# Binder replacements against toxin ChpB

The target was toxin ChpB from Betaproteobacteria.

Target sequence: MVGRHTSFDRGDIVRVSLNPVQGKELQGDMRPALVLSTRPFNQLGTALIAPITQGGSLARFAGFAVSLMGSGTETQGVVLVNAVRTLDLAARHAKKIEVAPDFVVEEALAKLRTIVD

Starting minibinder: DETGTLEGMRVRVERERDDDGNEYYDVTFTAPNGAEMSVEIPVKPGMTAASVLAKAPAILAFLRAAAQ

Predicted structure:
Amino acid sequence: MVGRHTSFDRGDIVRVSLNPVQGKELQGDMRPALVLSTRPFNQLGTALIAPITQGGSLARFAGFAVSLMGSGTETQGVVLVNAVRTLDLAARHAKKIEVAPDFVVEEALAKLRTIVD
Amino acid sequence: DETGTLEGMRVRVERERDDDGNEYYDVTFTAPNGAEMSVEIPVKPGMTAASVLAKAPAILAFLRAAAQ
């Protein structure tokens, strides 16, 4: 079946639907996210991602935000390491946008490990 | 909704629905500093929020494996 085998890898920036919300009234709300789990893990059917946001209040979560400012990515905003989720990216129609620089990925993982370990 | 604790984190299990109408349990671990991590568990016959909460140790292990 198409979509059961993901090609996404750690460091990919994807656009993906990040429900839970109403489907009919908010069509096509695809938001950027950073993939934090590796390709071998992702090929099992789910991936760990952190949402990327350009707006909203960052004060509550500032210690776990990784800025994309000055990183060279086309995607803008901050990676929210304090709001990570596991998702079936294929089922959520994810599309790869670009690859984040290694220093962004390394900082996000360092912050994540302070939460999970 | 069901709640519990594991390794100093608050665990919350909520039943949710995606854009396509598929149901899942959203298992959220909240660390003492307020950081949240969540895992989607597809709903299968016989599952309840309580039975999912009882599996929190295995779900946390899965989340840790994803982060390695």
């Amino acid at each position: 079946m198409v979509g059961r085998h993901t090609s996404f890898d750690r460091g990919d920036i994807v656009r993906v639907s990040l429900n839970p919300v109403q489907g009919k009234e908010l069509q096509g709300d695809m938001r950027p996210a950073l993939v934090l789990s590796t390709r071998p893990f992702n090929q099992l059917g789910t991936a760990l991602i952190a949402p990327i946001t350009q707006g909203g209040s960052l004060a509550r979560f500032a210690g776990f935000a990784v800025s994309l400012m000055g990183s060279g990515t086309e995607t803008q905003g901050v990676v929210l390491v304090n709001a990570v989720r596991t998702l079936d990216l294929a089922a959520r129609h994810a599309k790869k946008i670009e690859v984040a620089p290694d220093f962004v990925v390394e900082e996000a993982l360092a912050k994540l490990r302070t939460i999970v370990d | 909704d069901e709640t519990g604790t594991l390794e100093g984190m608050r665990v919350r299990v909520e039943r949710e629905r995606d854009d396509d109408g598929n149901e899942y349990y959203d298992v959220t671990f909240t660390a003492p500093n307020g950081a949240e991590m969540s895992v989607e568990i597809p709903v299968k016959p016989g599952m309840t929020a309580a039975s999912v909460l009882a599996k929190a140790p295995a779900i946390l292990a899965f989340l840790r494996a994803a982060a390695q």

Every structure and outcome here came from a computational prediction, not from an assay.

## The pairing strand and a nearby loop

Step 1 made D20N and E36D in the binder. D20, in a loop, had grazed target A91 and H93, while E36, on the fourth strand, had hydrogen-bonded backbone to backbone with target N82. The modelled interface came out more stable, and this variant became the working design. N20 had no steady partner, but D36 paired with both N82 and V84, and binder S38 settled against target R85. Closer strand pairing may explain the gain, though neither replacement was tested alone.

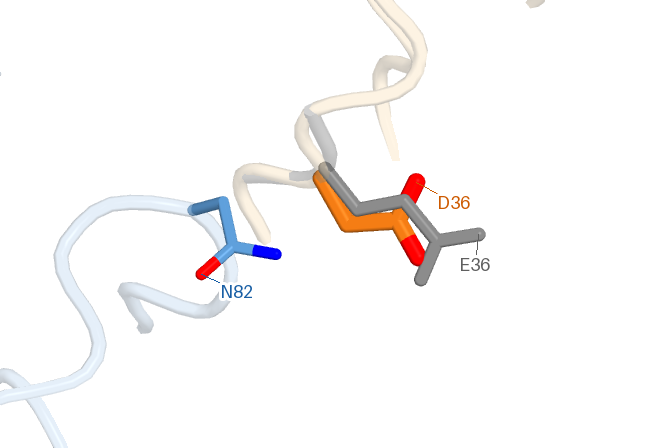
E36D beside target N82, with the old side chain gray, the new one orange and target residues blue. Here and below, any dashes link polar atoms that lie close in one sampled model; the text goes by what most predictions agree on, which may be fewer bonds.

## The helix and neighbouring strands

Step 2 made F62Y and R64D in the binder's helix. F62 had rested on target F41 and T86, and R64 had hydrogen-bonded to the backbone of target V116. Predicted binding fell sharply, and the pair was dropped. The variant could not be placed reliably on the target. Aspartate cannot donate arginine's hydrogen bond and might be repelled by target D117, making R64D a suspect.

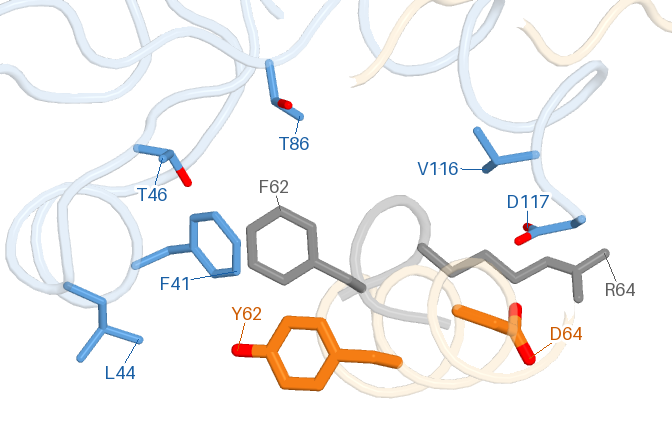
F62Y and R64D overlaid on the earlier pose, with target F41, T46, T86, V116 and D117.

Step 3 combined Y24R, V39A and R64W. The strand residues Y24 and V39 had brushed target N19 and T86, respectively, and R64 had bonded to target V116. The trio badly hurt predicted binding and was discarded. No dependable pose emerged to separate the effects, although rigid tryptophan seemed a poor substitute for arginine's flexible reach.

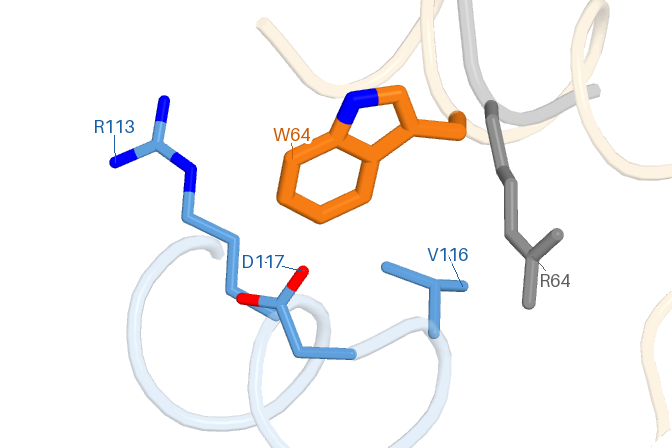
R64W near target R113, V116 and D117.

Step 4 made F62W and A66V. Both helix residues had touched target F41, with F62 also meeting T86 and A66 meeting L48. The pair was classed as strongly reducing predicted affinity and was set aside. Those contacts survived, and V66 added target S37, but binder A67 lost target V116 and binder Q68 lost its bond to target R10. The extra bulk may have nudged the helix end out of place.

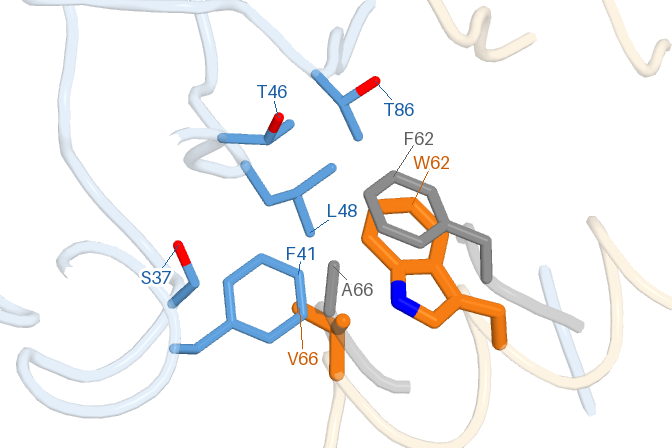
A66V and F62W among target S37, F41, T46, L48 and T86.

Step 5 introduced R64L and A66L, where R64 had bonded to target V116 and A66 had nestled against target F41 and L48. The result was a steep decline in computed binding, so neither was kept. The complex had no trustworthy arrangement. Leucine offered no side-chain hydrogen bond at 64 and may have been too large at 66.

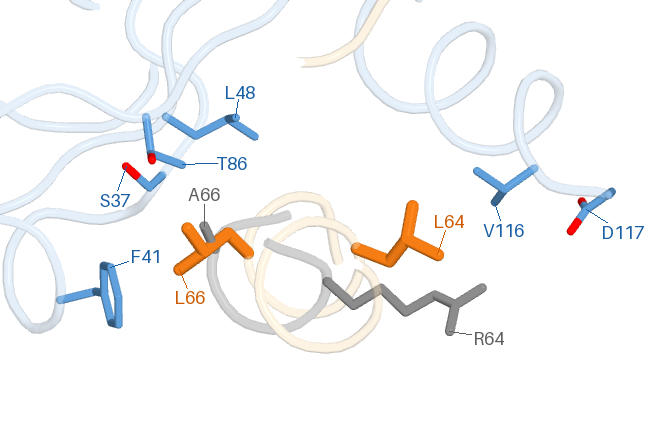
A66L and R64L with target S37, F41, L48, T86, V116 and D117.

Step 6 made N20M and L63F. N20 had lacked a steady partner, and L63, on the helix, had skimmed target L48 and T86. Expected affinity was severely compromised, and the working design stayed as it was. M20 found no partner either. F63 pressed more fully on L48 and T86, but binder S38 lost target R85 and binder A67 lost target V116. The ring may have made its contacts at its neighbours' expense.

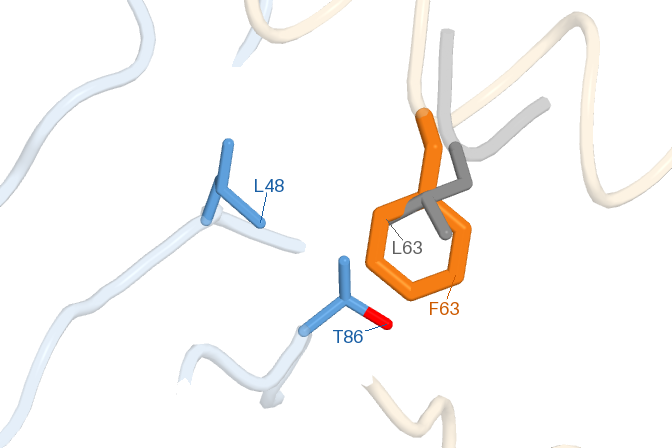
L63F against target L48 and T86.

Step 7 paired R17K with R64N. R17, on the second strand, had just reached target P20, and R64 had bonded to target V116. The modelled interface was much less stable, and the variant was dropped. K17 made no lasting contact, while N64 touched V116 without the hydrogen bond. Asparagine can donate such a bond, but was probably too short here.

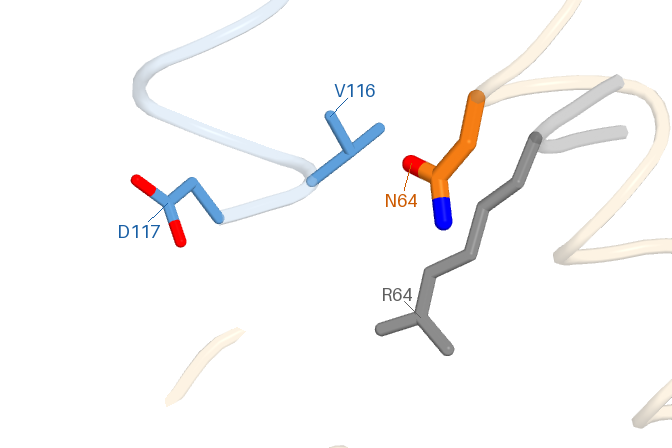
R64N beside target V116 and D117.

## Along the binder's sheet

Step 8 made E16M and A35Y. E16, on the second strand, had no steady contact in the working design, whereas A35, on the fourth, had lain against target N82 and I115. Predicted binding was far down, so the pair was not carried forward. M16 remained unengaged, Y35 met target F64 instead, and the binder shifted, breaking backbone bonds to target N82 and T86. Tyrosine probably could not fit the space alanine had occupied.

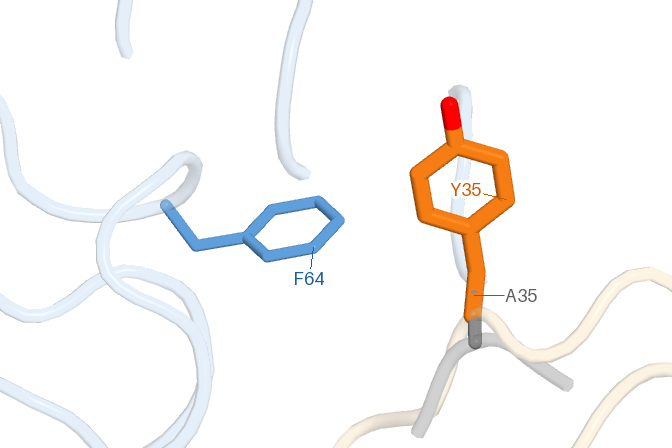
A35Y near target F64, with the old binder overlaid on the new pose.

Step 9 made E16I and E40R. E16 had been unpartnered, while E40, on the fourth strand, had touched target L87 and formed a salt bridge with target R92. The pair greatly hurt predicted binding and was rejected. I16 gained nothing, and R40 lay close to target R85, another positive charge. The binder moved and lost its backbone bond to target N82. Trading attraction for repulsion was the likeliest cause.

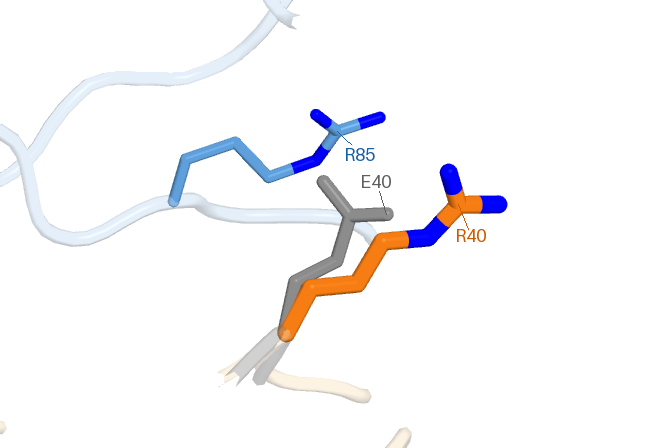
E40R beside target R85, with the old binder overlaid on the new pose.

Step 10 made A31Y and D36T. A31, on the third strand, had lightly touched target I115, and D36 had paired with target N82 and V84. This variant strongly reduced predicted affinity and was left behind. Y31 leaned on target I115 and V116 and bonded to the V116 backbone. T36, however, bonded only to N82, and binder S38 and E40 lost their packing against target R85 and L87. A loosened strand may have outweighed tyrosine's new contacts.

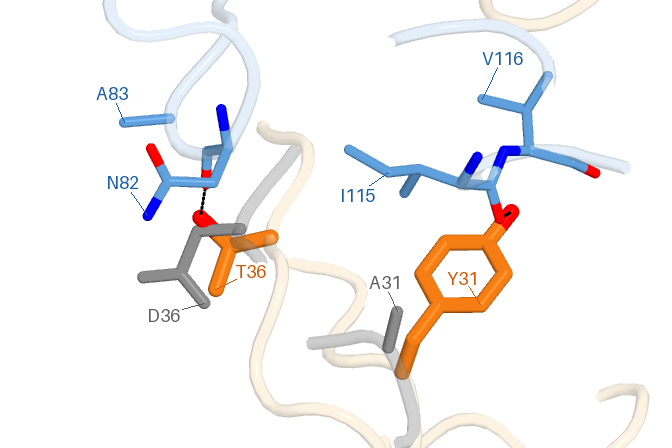
D36T and A31Y with target N82, A83, I115 and V116.

## The helix end and adjoining strands

Step 11 introduced A66R and Q68L. A66 had sat against target F41 and L48, and the backbone of the terminal Q68 had bonded to target R10. Computed binding declined steeply, and both were discarded. No reliable pose was found. Leucine could in principle keep a backbone bond, so suspicion fell more on the long, charged arginine in a tight hydrophobic spot.

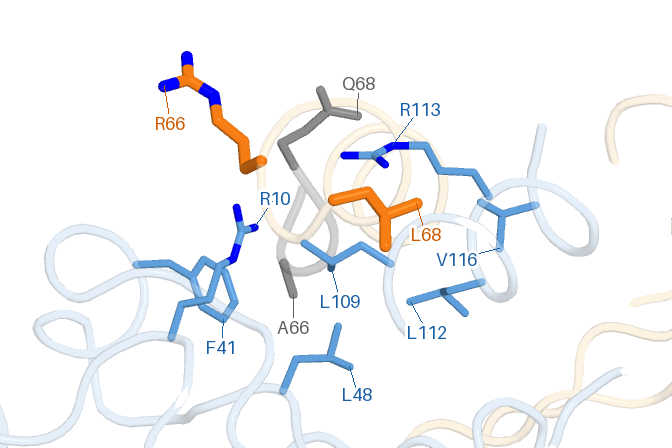
Q68L and A66R with target R10, F41, L48, L112 and V116.

Step 12 combined Y24H, R64Q and A66G. Y24 had grazed target N19, R64 had bonded to target V116, and A66 had met target F41 and L48. Expected affinity was heavily compromised, and none was retained. The binder's placement became uncertain. Glycine removes alanine's methyl group and tends to destabilize helices, but the loss of R64 could equally have been responsible.

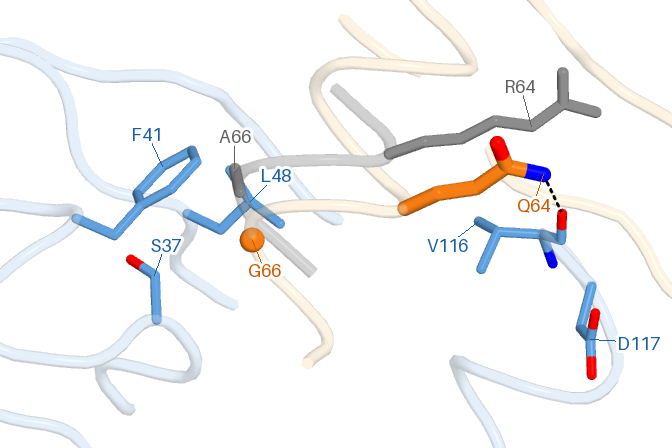
A66G and R64Q near target S37, F41, L48, V116 and D117.

Step 13 made E40W, R64F and A65W. E40 had engaged target L87 and R92, R64 had bonded to target V116, and A65 had brushed target F41. The modelled interface was far less stable, and the working design was unchanged. There was no credible pose to inspect. The aromatic rings removed the groups behind a salt bridge and a hydrogen bond, and may also have caused crowding.

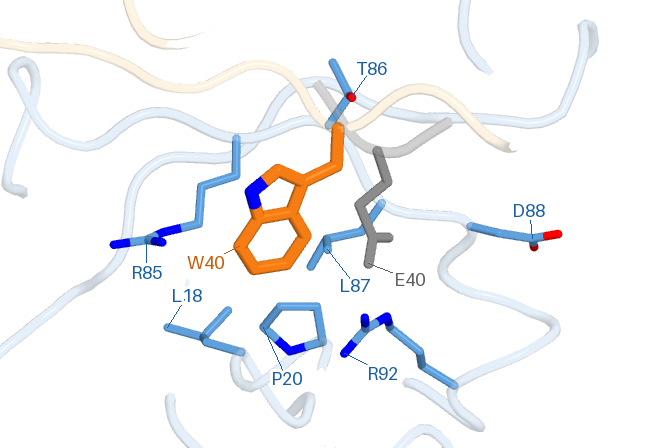
E40W among target P20, R85, T86, L87, D88 and R92.

Step 14 made D26Y and A65L. D26, on the third strand, had been marginally in contact with target R85, as had A65 with target F41. Predicted binding was down, and the pair was dropped. L65 rested more firmly on F41, but Y26 only skimmed target P20, R85 and R92, and binder E40 lost target L87. Removing a negative charge near two arginines may have cost more than leucine gained.

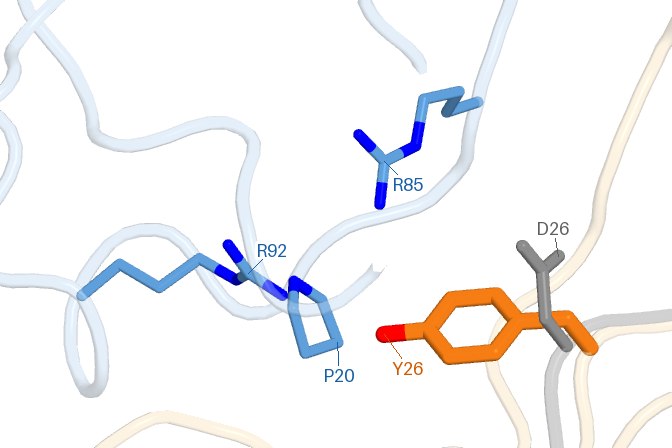
D26Y near target P20, R85 and R92.

## The strand edge and the helix face

Step 15 made D36L and R64V. D36 had paired with target N82 and V84, and R64 had bonded to target V116. Together they hurt predicted binding and were not kept. L36 extended the backbone pairing to target A83, but V64 scarcely reached V116, and binder A67 lost that residue too. The extra pairing may have softened the loss of arginine, since the other variants at 64 fared worse.

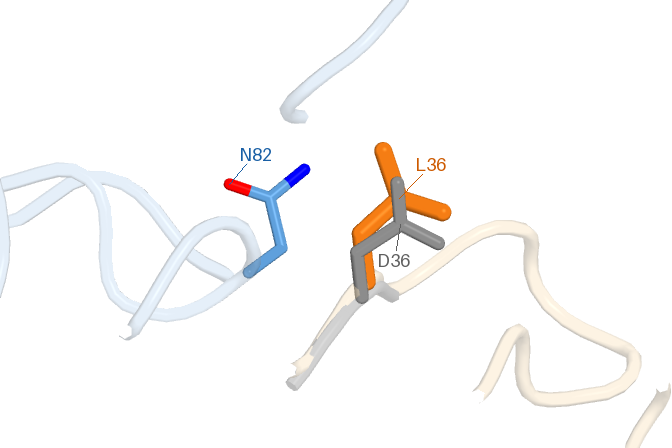
D36L beside target N82.

Step 16 made D19E and S38P. D19, in a loop, had touched target Q27. S38 had shared backbone bonds with target V84 and T86 and rested on R85. The pair was strongly affinity-reducing in the prediction and was discarded. No convincing pose remained. Proline lacks a backbone NH and distorts strands, so it probably broke the pairing.

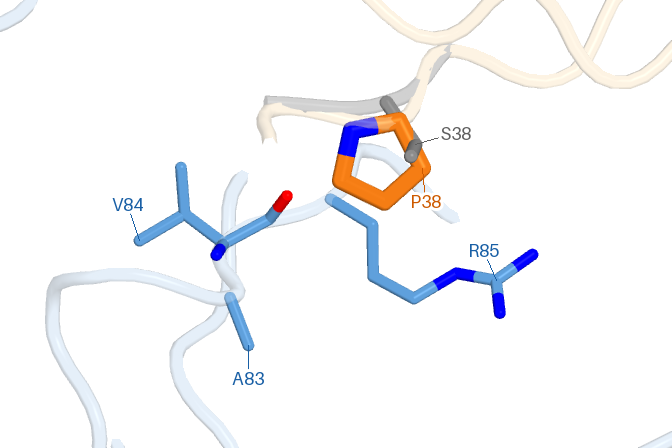
S38P overlaid on the earlier pose, with target A83, V84 and R85.

Step 17 introduced A31K, I59A and F62Y. A31 had grazed target I115, I59 on the helix had no steady partner, and F62 had rested on target F41 and T86. Computed binding improved, and this became the working design. K31 lay along I115 and bonded to its backbone, Y62 kept the ring contacts and added a hydrogen bond to target T46, and A59 stayed unengaged. Both new bonds plausibly helped, though the credit could not be divided. The presence of F62Y here pointed further to R64D as the problem in step 2.

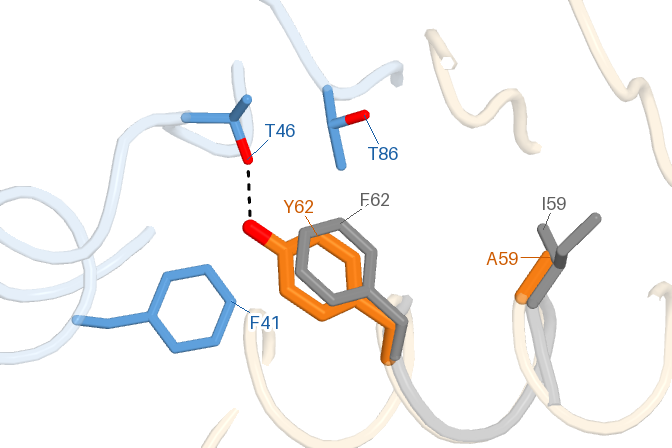
F62Y and I59A with target F41, T46 and T86.

Step 18 made E16L and D36E, the latter restoring the starting residue. E16 had lacked a steady contact, and D36 had paired with target N82 and V84. Expected affinity improved, and both were kept. L16 settled on target P20, while E36 paired only with N82. The hydrophobic contact may have helped. Methionine and isoleucine had not made it, but both had been tried in variants whose pose shifted.

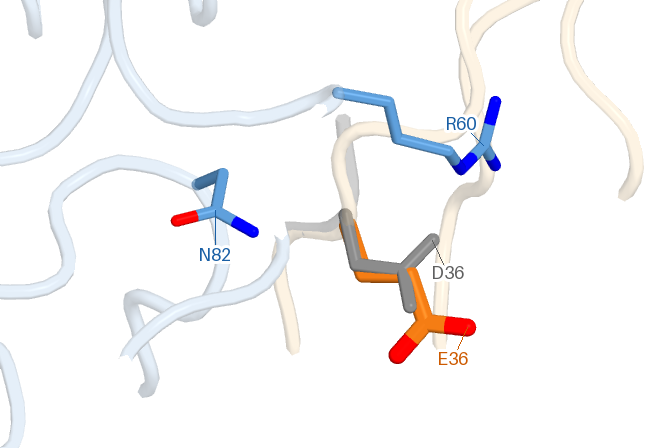
D36E with target R60 and N82.

## The whole interface

The design from step 18 was the best overall. It carried E16L, D20N, A31K, I59A and F62Y, had a confidently modelled interface, and was predicted to bind far better than the start.

Final minibinder: DETGTLEGMRVRVERLRDDNGNEYYDVTFTKPNGAEMSVEIPVKPGMTAASVLAKAPAALAYLRAAAQ

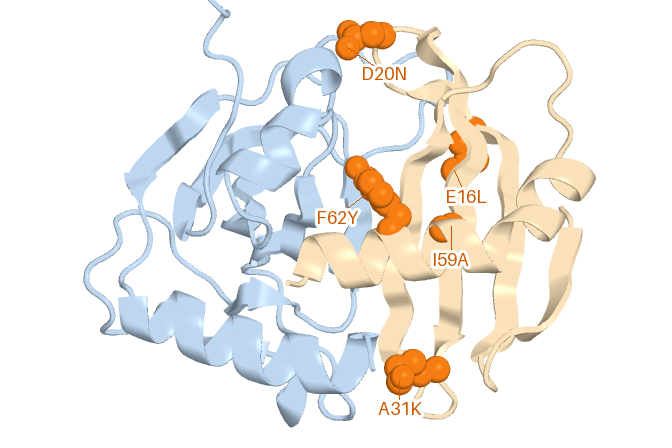
The final complex, with the target pale blue, the binder pale orange and side chains that differ from the start as orange spheres.

## What the predictions favored

Because replacements always came in groups, preferences at single positions remained inferences. The predictions favored an intact binder strand pairing with target N82, V84 and T86 through the backbones of positions 36 and 38. Either aspartate or glutamate served at 36. Beside it, small A35 fitted against target N82 and I115, and hydrophobic M37 covered target V84, I115 and V116. Acidic side chains suited the target's arginines, with binder E40 bridging to R92 and binder D26 to R85.

On the helix, the predictions favored tyrosine at 62 against target F41 and T46, alanine at 66 against target F41 and L48, and arginine at 64 reaching the target V116 backbone. Every variant that replaced R64 or A66 lost ground. At the edges, binder K31 offered a long hydrogen-bond donor to target I115, and binder L16 a hydrophobic surface to target P20.

The changes to avoid were proline in the pairing strand, positive charge at 40, and added bulk at 35, 63 or 66. New contacts were generally not favored when the strand pairing or the helix end slipped to accommodate them.